# Side-chain swaps in a minibinder against a bacterial MmcQ/YjbR family protein

A tryptophan, set on a strand just beyond a loop rich in lysine and histidine, marked the site on this target, a bacterial MmcQ/YjbR family DNA-binding protein. All structures and changes in binding came from computation, not experiment.

Target sequence: MKRSDVEKYIKEKFDILGEQIFPKYPKFSVFRHKNNKKWFALLMQLSASKLGLESDEMIEVLNLKCSPDLAMVLVDERQIFKAYHMNKKHWISINLNSKISQKTVFNLIEESFSLSK

Starting binder sequence: SIIVEILKGYNKKQLEEMYSDFNDAFEEAFESVLIMGSYTDDDKLADRMRAPLEAVFDFMTDSFTEVLAEQ

Backbone model:
């Protein structure tokens, strides 16, 4: 799944564009609610080793808010991980280069948006 | 622990509101650490700042959860 698929979905669903507010990380893009500015999604390009994988290849990673109970069921250390850079109890990291389905990713984006309002 | 004993002095609605406020404050702290770390050449600065935040967050979250589970 490509980062552009994520960007397009969020724009079409919520009318929200990503913000590039990280000078050292120009490919990081944060998505915020318009009314309260809370973060609900963070797109990153990371070395796979940052998620604990045995590779240094650069991968596309999407951080989303997730309830702790759902995160415990979802984290498989292959497609979905405890969050990198964000609070590990309330966020997950999704490897977009994995075989994860678009439908699953889009459902998780909607869940994150609902949790953060 | 003394934190758990303090929290037991509150009802469920109060605890849930306090926990929500605590979560919001720490969410903003984690966000600020990532932003600040993106302005420096010190590749480890964000990690060094995040580690103590995670420790405090984990301790307080465990304390809230323990008391709320008994409500």
């Amino acid at each position: 799944m490509k980062r552009s698929d994520v960007e397009k979905y969020i724009k079409e669903k919520f009318d929200i564009l990503g913000e590039q507010i990280f000078p050292k990380y120009p490919k990081f893009s944060v998505f915020r609610h318009k009314n309260n500015k809370k973060w609900f999604a963070l797109l990153m390009q990371l070395s796979a080793s940052k998620l604990g994988l045995e590779s240094d290849e650069m991968i596309e990673v999407l951080n989303l808010k997730c309830s702790p109970d759902l995160a415990m069921v979802l984290v498989d250390e292959r497609q979905i991980f405890k969050a990198y850079h964000m609070n590990k109890k309330h966020w997950i990291s999704i490897n977009l280069n994995s075989k994860i389905s678009q439908k699953t990713v889009f459902n998780l984006i909607e869940e994150s948006f609902s949790l953060s309002k | 622990s003394i934190i758990v004993e303090i929290l037991k002095g509150y009802n469920k609605k109060q605890l849930e509101e306090m926990y929500s406020d605590f979560n919001d404050a720490f969410e903003e702290a984690f966000e600020s650490v990532l932003i600040m770390g993106s302005y420096t050449d010190d590749d480890k600065l964000a990690d060094r700042m995040r580690a103590p935040l995670e420790a405090v967050f984990d301790f307080m979250t465990d304390s809230f959860t323990e008391v709320l589970a008994e409500q």

The 71-residue binder faced the target with helices 2 and 3. Each round was compared with the reference, the best design up to that point.

## Helix 3 and the target loops

Round 1 tested D43W on helix 3, where Asp43 formed a salt bridge with target Lys24. Model output indicated essentially unaltered binding, and the swap was not kept. Trp43 hydrogen-bonded to target Tyr25 and lay against Tyr25, Phe28 and His85, perhaps offsetting the lost charge pair.

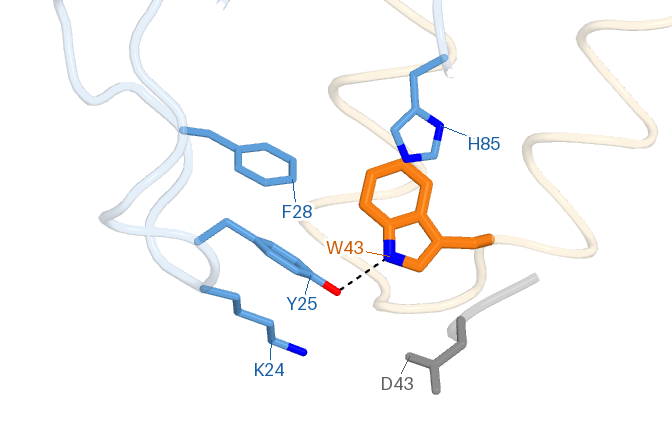
D43W near target Lys24, Tyr25, Phe28 and His85, with the old side chain gray, the new one orange and target residues blue. These views use one predicted model apiece and draw its polar contacts as dashes; the text follows the consensus of the predictions, so the two can differ.

Round 2 introduced E54Q on helix 3, where Glu54 only grazed target Met86 and Lys88. The computed verdict was improved binding, and this variant became the reference. Gln54 packed against target Asn87 and Lys88, hydrogen-bonding to Asn87 and the Lys88 backbone. An amide can donate hydrogen bonds where a carboxylate cannot, which probably suited this loop.

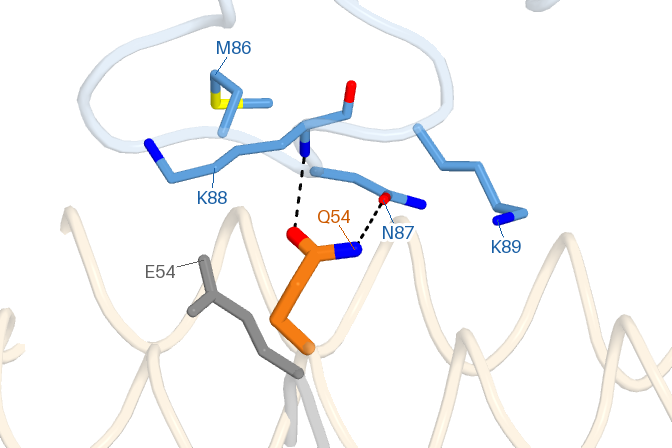
E54Q beside target Met86, Asn87 and Lys88.

## Around the target tryptophans and Asn87

Round 3 made E27Y on helix 2, where Glu27 hydrogen-bonded to target Asn87 and Trp91. Predicted binding was far lower, and Glu27 stayed. The binder could not be placed reliably; the ring may have been too bulky for this polar spot.

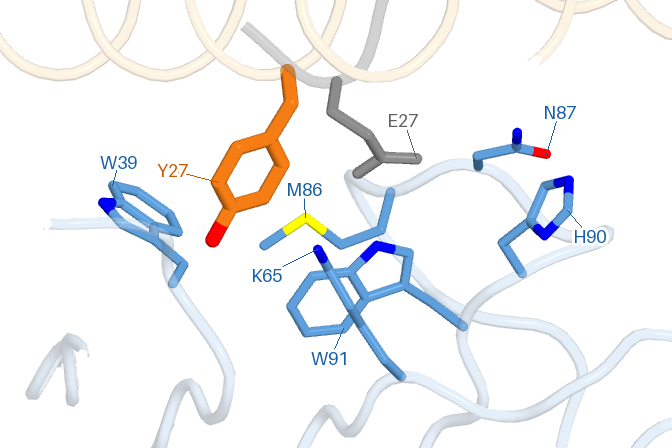
E27Y near target Lys65, Asn87 and Trp91.

Round 4 combined F30W+E31D on helix 2. Phe30 had rested on target Met86 and Asn87, and Glu31 on target Trp39. The model reported severely impaired binding, so both were dropped. No dependable complex emerged, and this round alone could not separate the swaps.

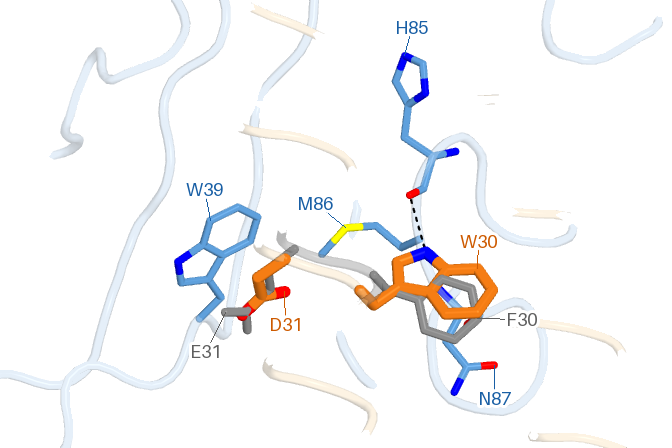
F30W+E31D with target Trp39, His85, Met86 and Asn87.

Round 5 tested Q54N, shortening the amide that reached target Asn87 and Lys88. The verdict was reduced predicted binding, and Gln54 was retained. Asn54 made no lasting target contact, suggesting that reach mattered as well as the amide group.

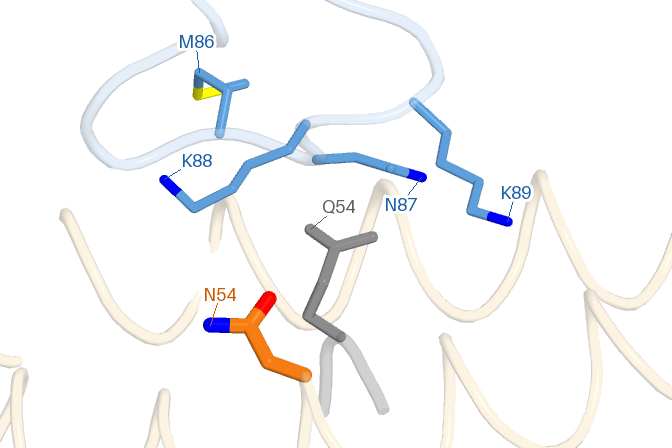
Q54N beside target Asn87 and Lys88.

Round 6 introduced E27D, shortening the acid bonded to target Asn87 and Trp91. Modelled binding was higher, and the swap entered the reference. Asp27 kept the Trp91 hydrogen bond and formed a salt bridge with target Lys65, while binder Tyr19 and Asn23 gained contact with target His90. A compact acid apparently fitted better than glutamate or tyrosine.

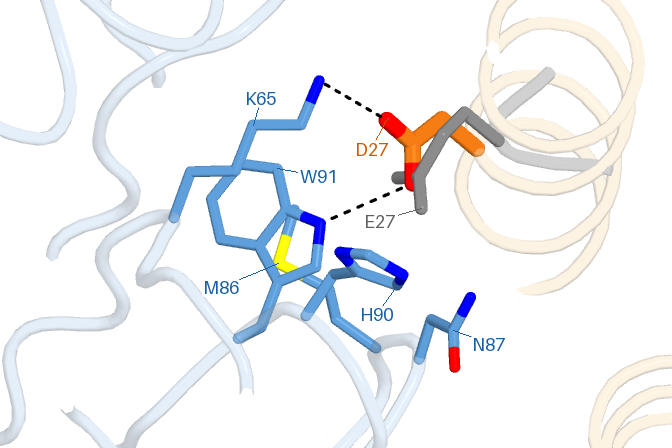
E27D with target Lys65, Asn87, His90 and Trp91.

## The target's Lys24 and His90 flanks

Round 7 made D43E, lengthening the acid paired with target Lys24. Model output showed impaired binding, and Asp43 stayed. Glu43 preserved the salt bridge, so the contacts did not explain the decline.

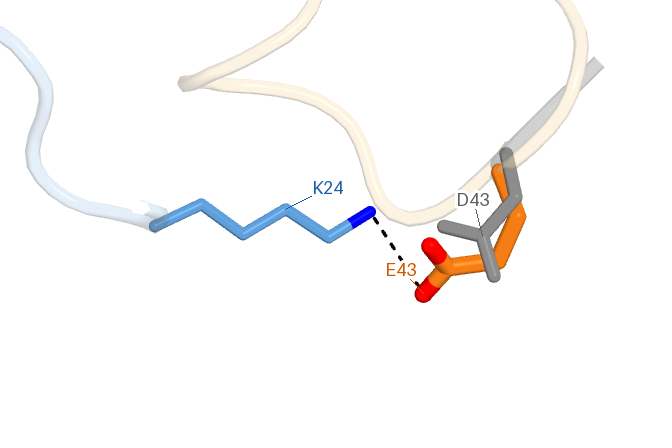
D43E beside target Lys24.

Round 8 tested F57L on helix 3, where Phe57 lay across target Asn87, Lys89 and His90. The computed verdict was greatly reduced binding, and the swap was discarded. Leu57 still touched Asn87 and Lys89 but not His90, and binder Gln54 lost its hydrogen bonds to the loop. That disturbance may have mattered more than the missing ring.

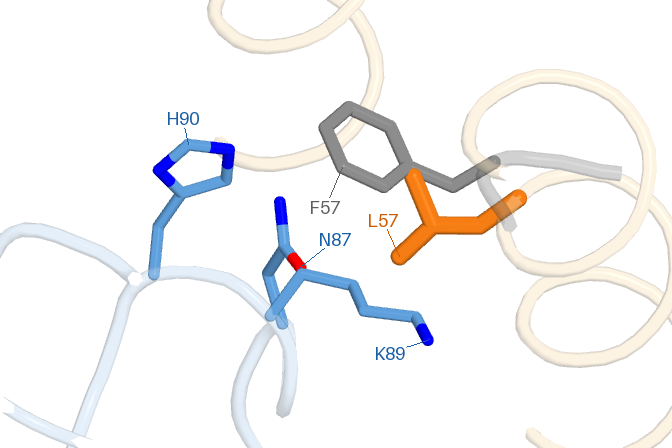
F57L facing target Asn87, Lys89 and His90.

Round 9 introduced Y19R on helix 2, where Tyr19 packed against and hydrogen-bonded to target His90. Predicted binding was much lower, leaving the reference intact. The variant had no reliable placement; a positive charge might have been unwelcome beside this lysine-rich loop.

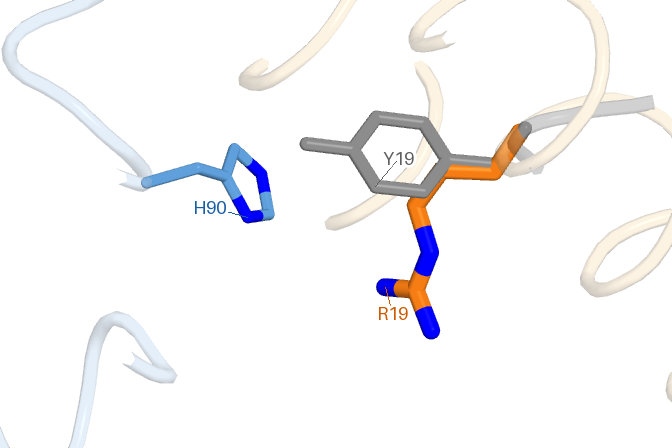
Y19R near target His90, with the variant laid onto the earlier design's pose.

Round 10 made D43Y, replacing the salt-bridge partner of target Lys24. The model indicated strongly impaired binding, and the swap was dropped. The binding geometry was uncertain. Bulk alone seemed an inadequate explanation, since tryptophan had been tolerated here, albeit in an earlier reference.

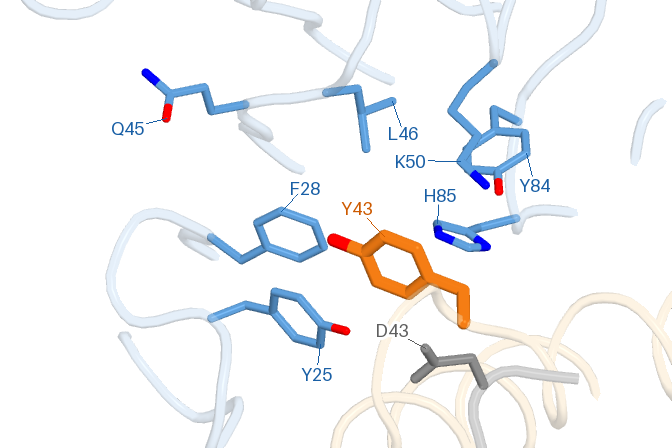
D43Y with target Tyr25, Phe28, Tyr84 and His85.

Round 11 combined D41G+F57A. Asp41, in a binder loop, had only brushed target Lys24, whereas Phe57 contacted target Asn87, Lys89 and His90. The verdict was improved predicted binding, and both swaps were carried forward. Gly41 and Ala57 made only marginal contact. Binder Asn23 gained a hydrogen bond to target His90, and binder Leu34 and Asp43 engaged target Tyr25, although Asp43 lost its salt bridge and binder Ile35 lost some packing. The binder may have settled differently, but neither swap could be credited alone.

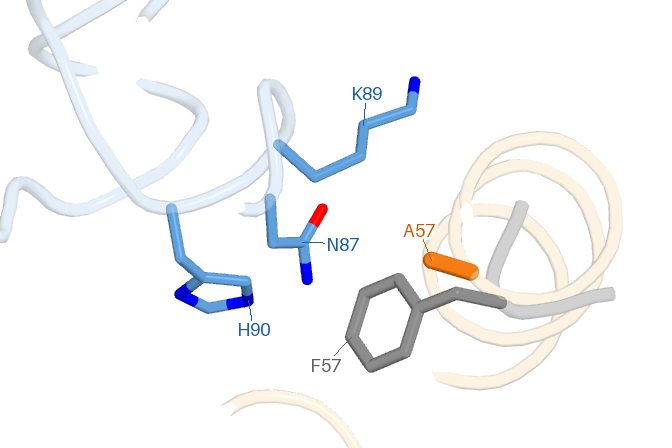
F57A facing target Asn87, Lys89 and His90.

## The aromatic patch and neighbouring loops

Round 12 tested G37E on helix 2, where Gly37 scarcely reached target Tyr25. Computed binding was higher, and the variant became the reference. Glu37 lay against Tyr25 and hydrogen-bonded to it. This seemingly outweighed the loss of hydrogen bonds from binder Asp43 and Arg50 to target Tyr25 and His85, respectively.

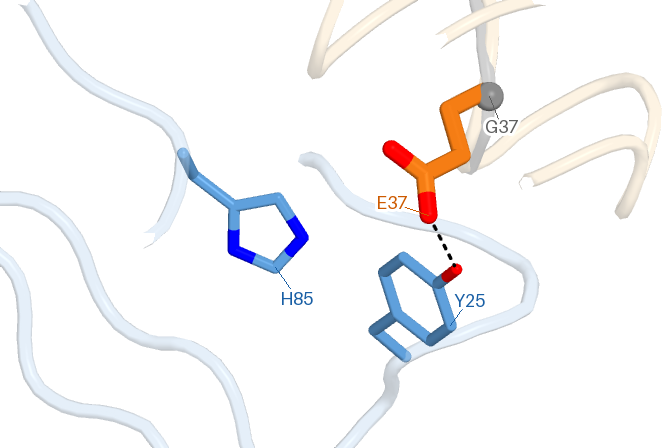
G37E beside target Tyr25 and His85.

Round 13 introduced Q54W, replacing the glutamine bonded to target Asn87 and Lys88. Model output pointed to impaired binding, so Gln54 remained. Trp54 leaned on target Tyr84 and Lys88 and hydrogen-bonded to the Met86 backbone. These contacts apparently did not make up for the glutamine's hydrogen bonds.

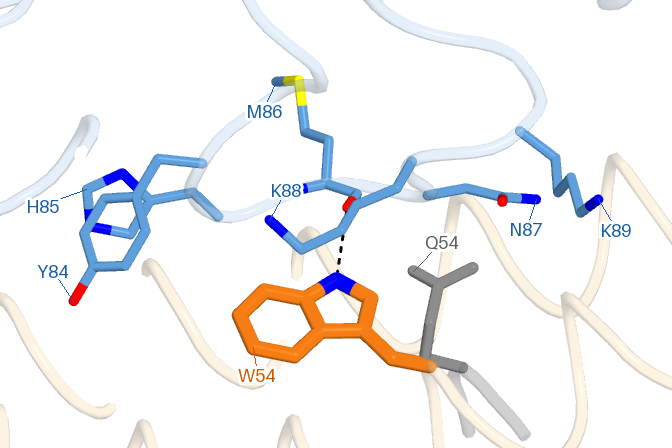
Q54W with target Tyr84, Met86, Asn87 and Lys88.

Round 14 made E31D alone, at the glutamate resting on target Trp39. The computed verdict was roughly unchanged binding, and Glu31 was kept. Asp31 maintained the contact. This implicated F30W in the loss in round 4, although the reference had since changed.

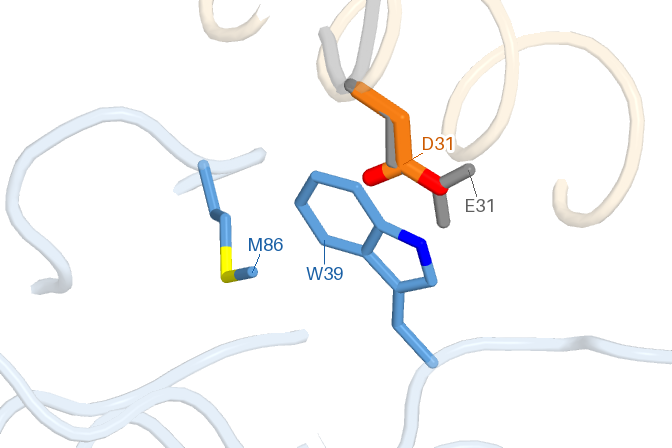
E31D near target Trp39 and Met86.

Round 15 tested Y39F on helix 2, where Tyr39 sat against target Pro23. Predicted binding held about steady, and the reference stood. Phe39 also covered the proline, suggesting that the hydroxyl contributed little.

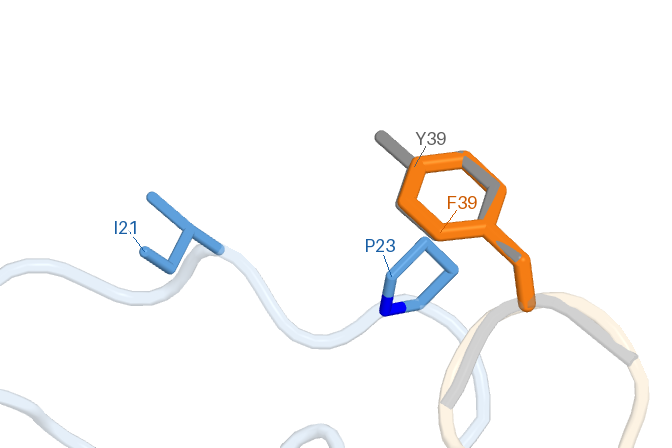
Y39F beside target Ile21 and Pro23.

Round 16 combined Y39L+T61Q. Tyr39 had contacted target Pro23, and Thr61, on helix 3, target Lys89. The model returned impaired binding, and neither swap was kept. Both contacts persisted and Gln61 added a hydrogen bond to target His90, so the contacts neither explained the decline nor singled out a swap.

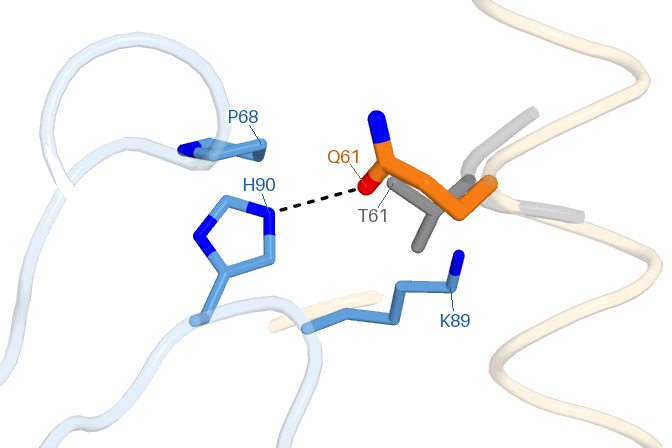
T61Q with target Pro68, Lys89 and His90.

## The whole interface

The best design was that of round 12, carrying E27D+G37E+D41G+E54Q+F57A. Its predicted binding was far better than that of the start, and its interface was modelled with confidence.

Final binder sequence: SIIVEILKGYNKKQLEEMYSDFNDAFDEAFESVLIMESYTGDDKLADRMRAPLQAVADFMTDSFTEVLAEQ

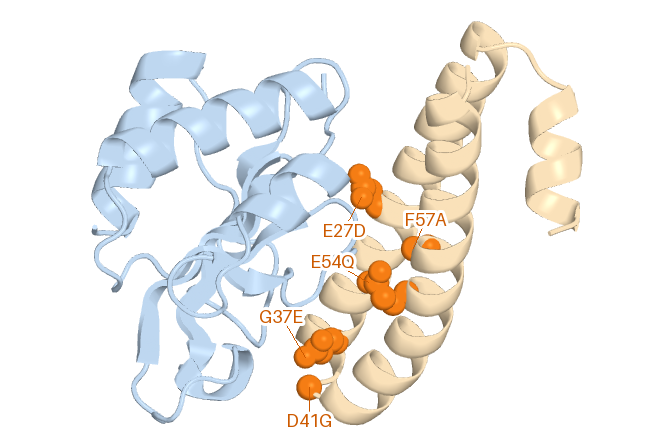
The final complex, with the target pale blue, the binder pale orange and side chains that differ from the start as orange spheres.

The predictions favored polar side chains of the appropriate length: aspartate at binder position 27 for target Lys65 and Trp91, glutamine at 54 for target Asn87 and the Lys88 backbone, and glutamate at 37 for target Tyr25. They also favored keeping Tyr19 against target His90 and, less directly, Phe30 against target Met86 and Asn87. Binder Leu34, Ile35 and Ser38 covered the target's aromatic patch of Phe22, Tyr25 and Trp39, while binder Asp24 and Asp62 paired with target Lys38 and Lys89, though none of these was varied. Binder position 31 accepted either acid, and 39 either tyrosine or phenylalanine. Alanine at 57 was favored together with glycine at 41, the only setting in which it was tried.

The predictions argued against arginine at 19, tyrosine at 27, glutamate or tyrosine at 43, asparagine or tryptophan at 54, leucine at 57, the pair Y39L+T61Q and probably tryptophan at 30. Added contacts did not by themselves ensure better predicted binding.